Reshaping a nanobody against an Aphanomyces MYND-type protein

The target is a MYND-type domain-containing protein from Aphanomyces, possibly just one domain of it: MEVCGHPLCVEAGTKTCSRCHVRRYCSRECQASDWKAHKPVCAARQPRWHERIPRTRVYERFVVSFQLRVEDEYVFGGEMVGTYGEQTGGEPCAPQFMAYVQLAKAKSVLPSDWTDEDDRQLMQLASGAIHSAIEQSDVVTRFGYGEQLVLRALAETIVGPLGQWVDKY

The starting nanobody, numbered sequentially along the chain, is: QVQLVESGGGLVQSGDSLRLSCTASGRDVKILMMGWYRQAPGKRRELVADILGSGRTYYADSVKGRFTISRDNTKDTVYLQMNSLKPEDTAVYYCNALGGRGLRDYWGKGTQVTVSS

All structures and binding effects here are inferred by computation rather than observed.

The first candidate mutates the binder at L52W/Y58N/L103Y. The starting design, our parent sequence for now, has no reliable pose, so the old residues have no known partners. Is this a better, worse or equivalent binder? Worse, by prediction. It finds no reliable pose either, so contacts cannot say why.

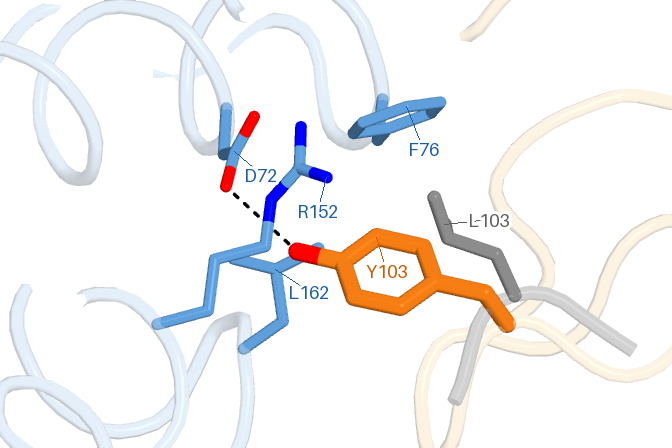
L103Y near target D72, F76, R152 and L162, with the old binder laid onto the new pose; the old side chain is gray, the new one orange and the target's residues blue. Dashes in these pictures mark polar contacts in a single prediction; the description keeps to bonds found in a majority of the models.

How is binding affected by S54R/R104G, again at positions with no known partners? Negatively, in the model. The pose remains unsettled, and neither mutation can be singled out.

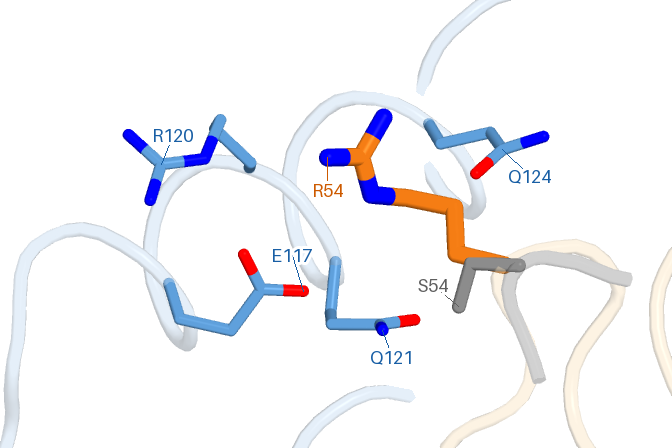
S54R beside target E117, R120, Q121 and Q124.

Does R101S, in the still unplaced CDR3 loop, raise, lower or preserve binding? It raises predicted binding greatly, and this candidate becomes the parent sequence. A pose emerges, yet S101 holds no steady contact with the target. The benefit probably comes from removing a long, charged side chain that hindered docking.

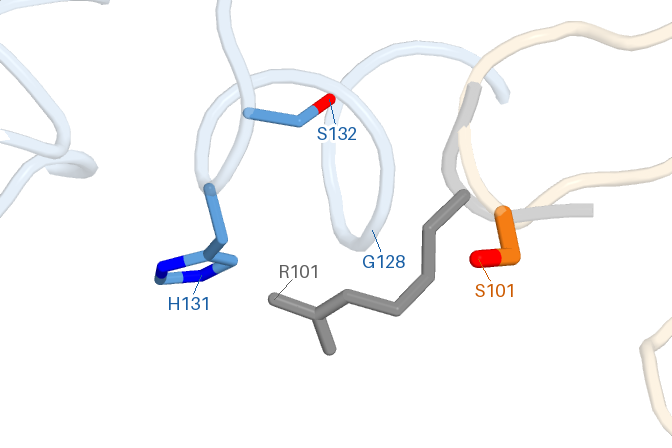
R101S near target G128, H131 and S132.

Binder K30 grazes target Q124, and binder G100 grazes target G128 and A129. Binder R56 forms a salt bridge with target D118 and a hydrogen bond with Y59, but lies near the target's like-charged R55. What happens to affinity with K30R/R56K/G100F? Predicted affinity falls sharply, and the pose becomes unreliable. Phenylalanine may be too bulky at 100, though the other mutations could contribute.

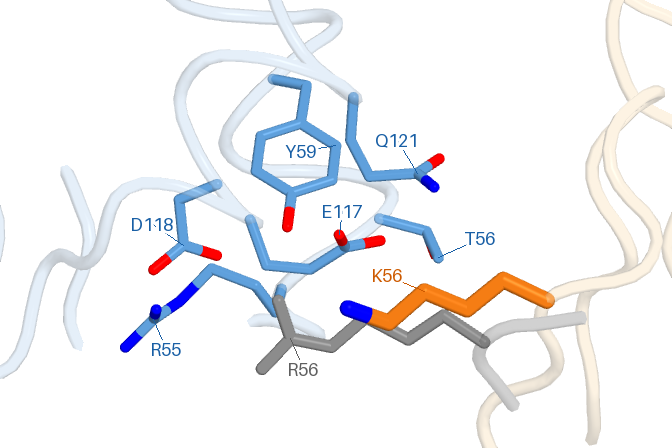
R56K among target R55, Y59, E117 and D118.

Binder D50 hydrogen-bonds to target T56. Binder L103 rests against target E60, V63 and A129, its backbone bonded to R142. How should D50Y/L103Q rank against the parent sequence? Far below it in predicted binding, with no dependable pose. Tyrosine could crowd a polar contact, while glutamine brings an amide to a largely greasy patch.

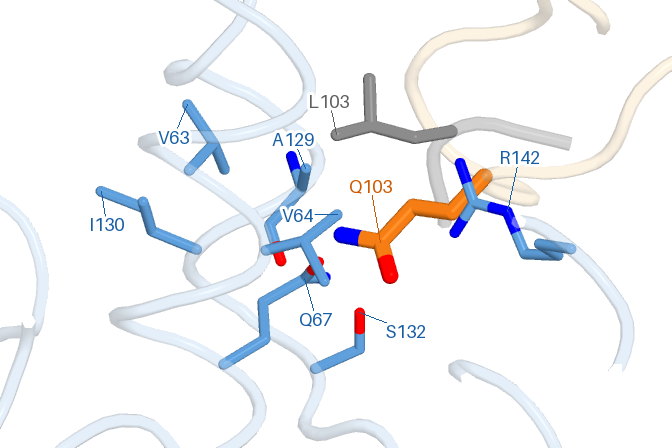
L103Q near target V63, V64, A129 and R142, with the variant laid onto the earlier design's pose.

Binder R56 still lies by target R55, Y59 and D118, with binder G100 by target G128 and A129 and binder L103 on the V63 patch. Does R56Y/G100S/L103M make the binder less sticky? No, it is predicted to be much stickier, and all three mutations carry forward.

Y56 packs against target T56, E117 and Q121, giving up the salt bridge but escaping repulsion from R55. The S100 backbone bonds to target S132, and flexible M103 keeps leucine's contacts while reaching target V64. Elsewhere, binder L32 meets target G128, binder Y37 meets target R57, and binder D50 replaces D105 as R57's salt-bridge partner. A closer overall fit is the likely reason, with the credit shared.

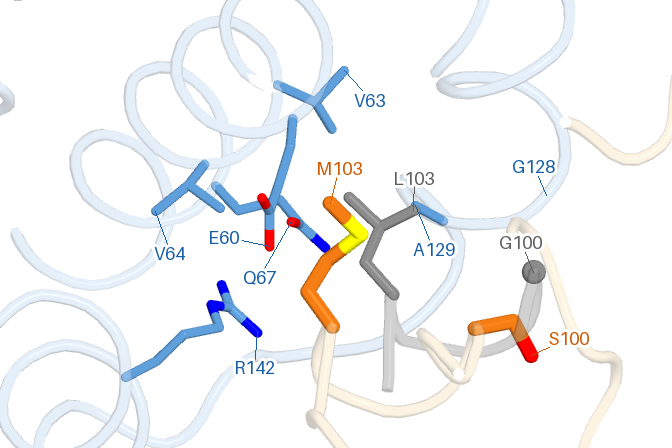
L103M and G100S with target E60, V63, V64, G128 and A129.

Binder Y56 now covers target T56, E117 and Q121, binder Y58 lies on target P54 and T56, and binder S101 brushes target S132. Is Y56R/Y58D/S101R better, worse or equivalent? Far worse, as modelled. R56 regains the target's D118 and Y59, along with the repulsion from R55. D58 bonds to the backbone of target R55 and T56, while R101 finds no steady partner. These polar contacts apparently cannot make up for the lost aromatic rings and the return of arginine at 101.

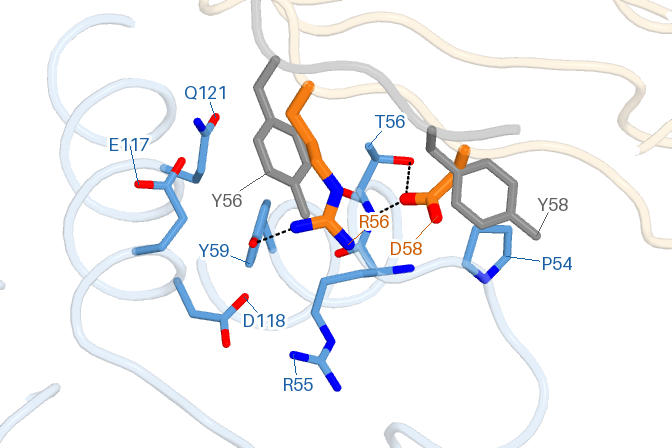
Y56R and Y58D beside target P54, R55, T56, Y59 and D118.

Binder L98 presses on target E60, and the backbone of binder G102 bonds to target S132. How is binding affected by L98V/G102S? Positively, by prediction, so the parent sequence takes both. The smaller V98 only skims target R57 and E60, and binder M33 shifts from target T56 to E60. S102 keeps the S132 bond and adds hydrogen bonds to target R142 and the A133 backbone. These may steady CDR3, though valine could also help.

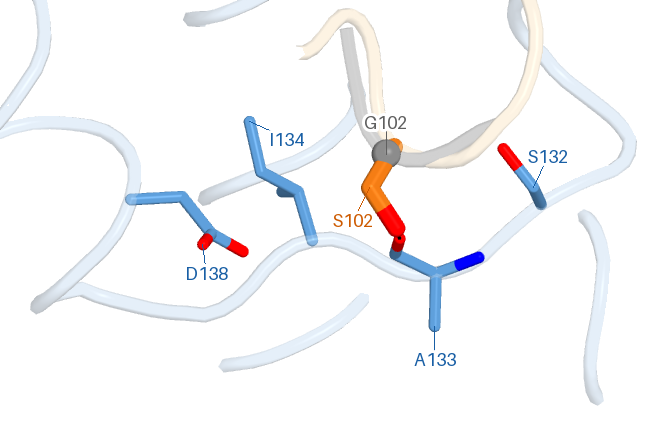
G102S beside target S132, A133, I134 and D138.

Binder L32 sits on target L125, G128 and A129, binder L52 on target T56, Y59 and Q121, and binder Y58 on target P54 and T56. Does L32Q/L52S/Y58N raise, lower or preserve binding? It lowers computed binding steeply, leaving no trustworthy pose. Polar replacements probably strip away too much of the nonpolar surface that fits against the target's helices.

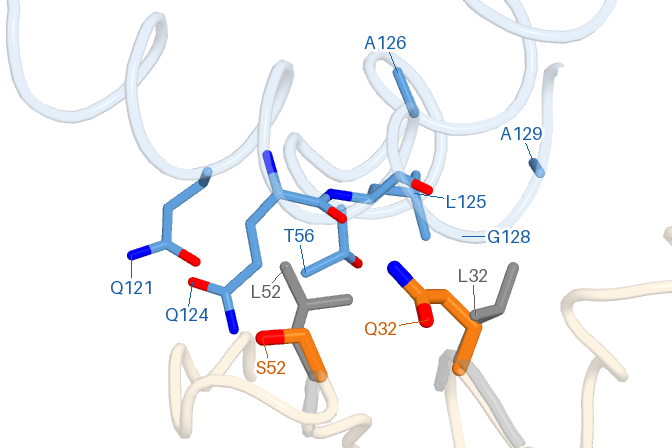
L32Q and L52S near target T56, Q121, L125, G128 and A129, with the variant laid onto the earlier design's pose.

Binder G53 just reaches target Q124, and binder V98 skims target R57 and E60. What happens to affinity with G53I/V98L? Expected affinity falls a long way. I53 makes no lasting contact. L98 returns to target E60, binder M33 leaves it, and binder S102 loses its bond to target A133. A branched residue at 53 may strain CDR2, or leucine may unsettle CDR3.

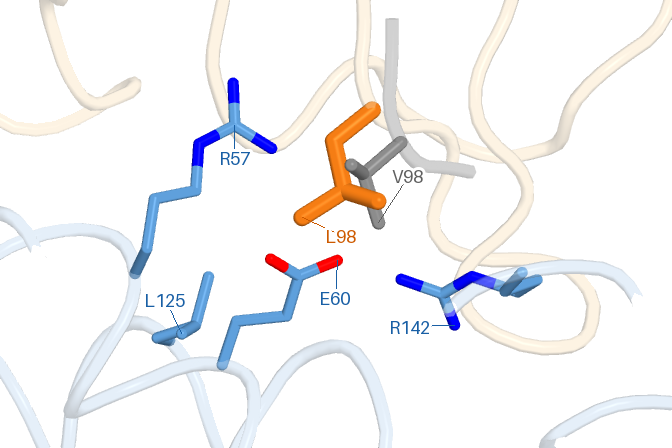
V98L with target R57, E60, L125 and R142.

Binder D105 leans on target R142, close to the like-charged E60. Binder T57 has no steady partner, and binder G53 still grazes target Q124. Where should G53E/T57A/D105H rank? About level with the parent sequence in predicted binding, so nothing is adopted. E53 also grazes Q124, A57 stays free, and H105 hydrogen-bonds to E60 while keeping R142. Relief from repulsion may be offset as binder M33, Y37 and L52 lose their packing on target E60, R57 and Q121, respectively.

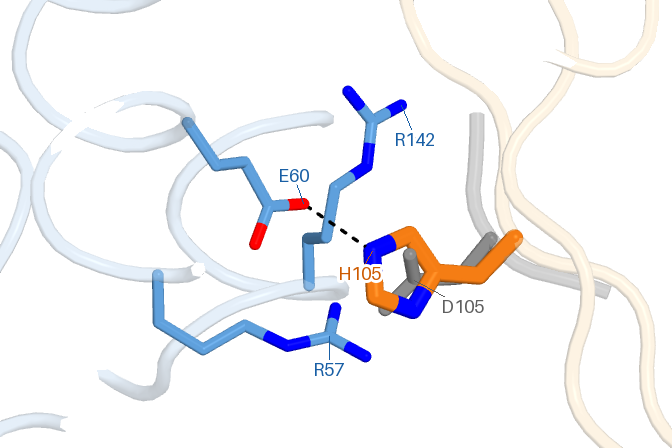
D105H between target R57, E60 and R142.

Binder V29 has no steady partner, and V98 only skims target R57 and E60. Binder M103 nestles among target E60, V63, V64, L125 and A129. Does V29D/V98L/M103L make the binder less sticky? Yes, according to the prediction. D29 gains no partner, L98 again takes binder M33's place on target E60, and binder D105 slips off target R142. L103 misses target V64 and L125, suggesting that methionine fills this patch better, though it is not tested alone.

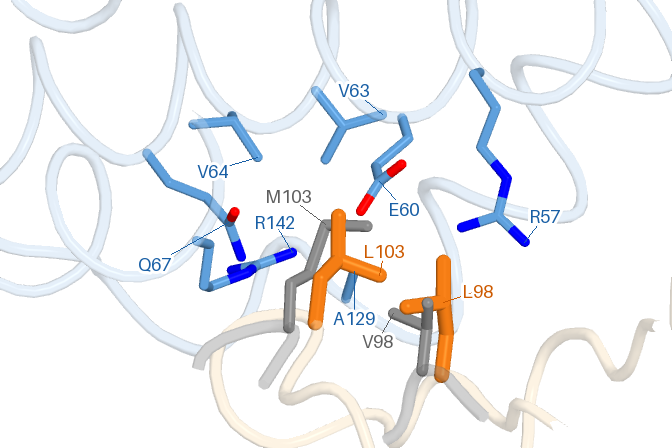
M103L and V98L with target E60, V63, V64, A129 and R142.

Now take D105H by itself, replacing the aspartate beside target E60 and R142. Better, worse or equivalent? Roughly equivalent, by computation, and the parent sequence stays. Histidine again bonds to E60, but binder M33 moves from E60 to target L125, and binder Y37 loses its packing on target R57. The gains and losses appear to cancel.

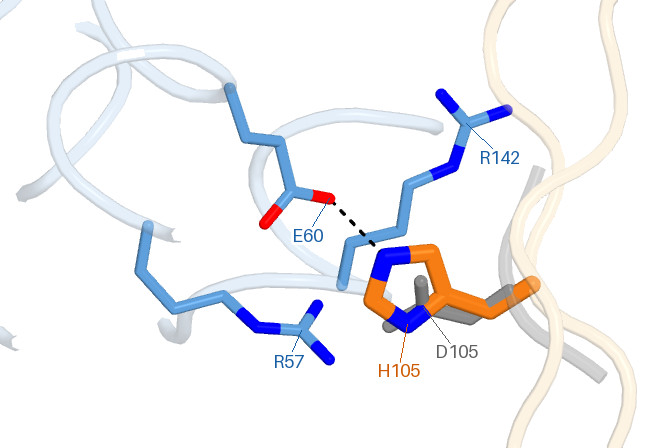
D105H alone, beside target R57, E60 and R142.

Binder R104 forms a salt bridge with target D138, while binder G53 borders target Q124 and binder D105 borders target E60 and R142. How is binding affected by G53D/R104F/D105L? Very negatively, in the model, and the pose is no longer dependable. Hydrophobic side chains probably suit this charged area poorly, and phenylalanine cannot keep the salt bridge. D53 may share the blame.

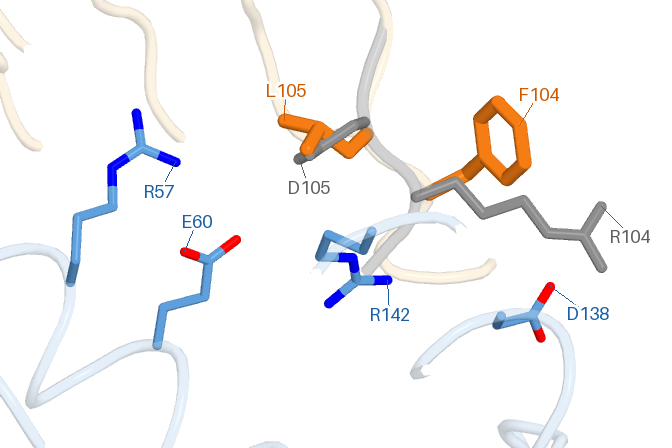
D105L and R104F near target R57, E60, D138 and R142, with the variant laid onto the earlier design's pose.

Does T57A/D105H, replacing the binder's unengaged threonine and its aspartate near target E60 and R142, raise, lower or preserve binding? It roughly preserves predicted binding and is not adopted. A57 stays free and H105 bonds to E60. Binder M33 moves to target T56, while binder Y37's packing and N96's hydrogen bond with target R57 disappear. Since D105H alone fares similarly, position 57 seems to tolerate alanine.

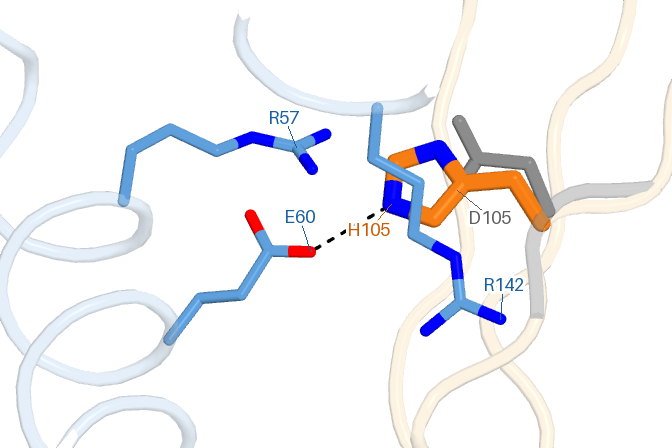
D105H near target R57, E60 and R142, with the old binder laid onto the new pose.

Binder L52 fits against target T56, Y59 and Q121, and binder S54 hydrogen-bonds to that same Q121. What happens to affinity with L52R/S54G? Modelled affinity drops heavily, and no reliable pose remains. Arginine likely fits badly in leucine's snug site, and glycine has no hydroxyl to offer Q121. Either could be responsible.

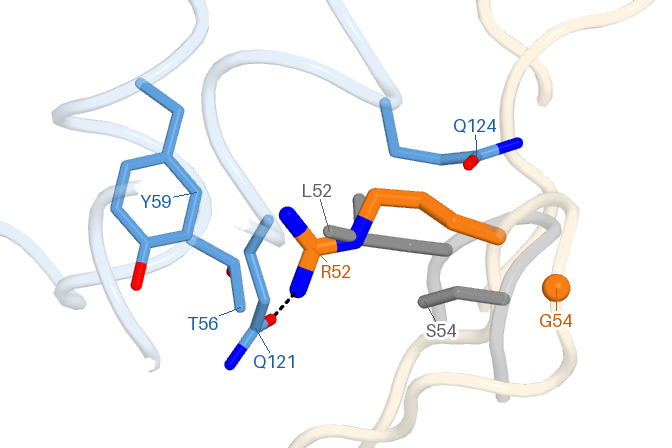
L52R and S54G with target T56, Y59, Q121 and Q124.

How should L52I alone rank, swapping the leucine on target T56, Y59 and Q121 for its isomer? Below the parent sequence in predicted binding. I52 keeps T56 and Y59 but misses Q121, while binder M33 leaves target E60 and binder Y37 stops packing on target R57. Similar losses accompanied G53E/T57A/D105H without a net cost, so contacts explain this only partly. Branching nearer the backbone may simply fit less well.

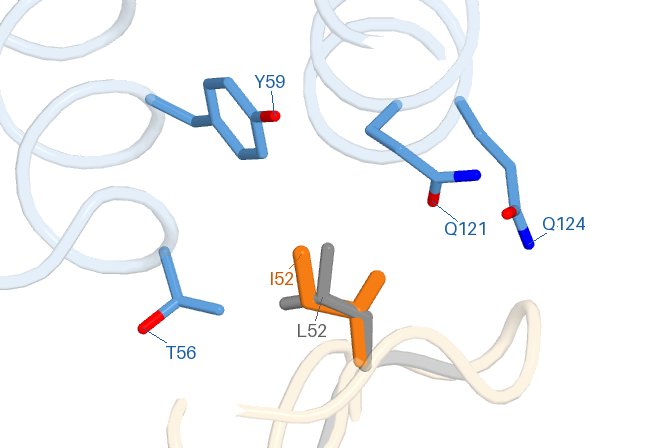
L52I beside target T56, Y59, Q121 and Q124.

The best design therefore carries R56Y/L98V/G100S/R101S/G102S/L103M. It has a confidently modelled interface and is predicted to bind far better than the start: QVQLVESGGGLVQSGDSLRLSCTASGRDVKILMMGWYRQAPGKRRELVADILGSGYTYYADSVKGRFTISRDNTKDTVYLQMNSLKPEDTAVYYCNAVGSSSMRDYWGKGTQVTVSS

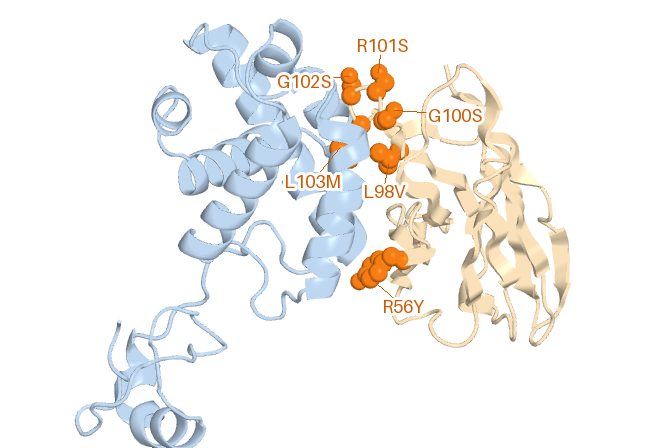
The final complex, with the target pale blue, the binder pale orange and the side chains that differ from the start as orange spheres.

What, then, does this target want? The predictions favor well-fitted nonpolar side chains against its helices: binder L32 on target L125, G128 and A129, binder L52 on target T56, Y59 and Q121, and binder M103 reaching target V63 and V64. They favor tyrosines at binder 56 and 58, covering target P54, T56, Y59 and Q121. In CDR3, they favor a compact valine at 98 and small serines from 100 to 102, with hydrogen bonds to target S132, A133 and R142.

Polar partners complete the modelled interface: binder D50, Y37 and N96 around target R57, binder S54 at target Q121, and binder R104 at target D138. Binder 57 tolerates alanine and 105 tolerates histidine, with no predicted gain. The clearest things to avoid are arginine at 101 and isoleucine at 52. More tentatively, since these mutations came in groups, the predictions discourage polar replacements at 32, 52, 58 and 103, bulky rings at 50 and 100, and hydrophobic residues at 104 and 105.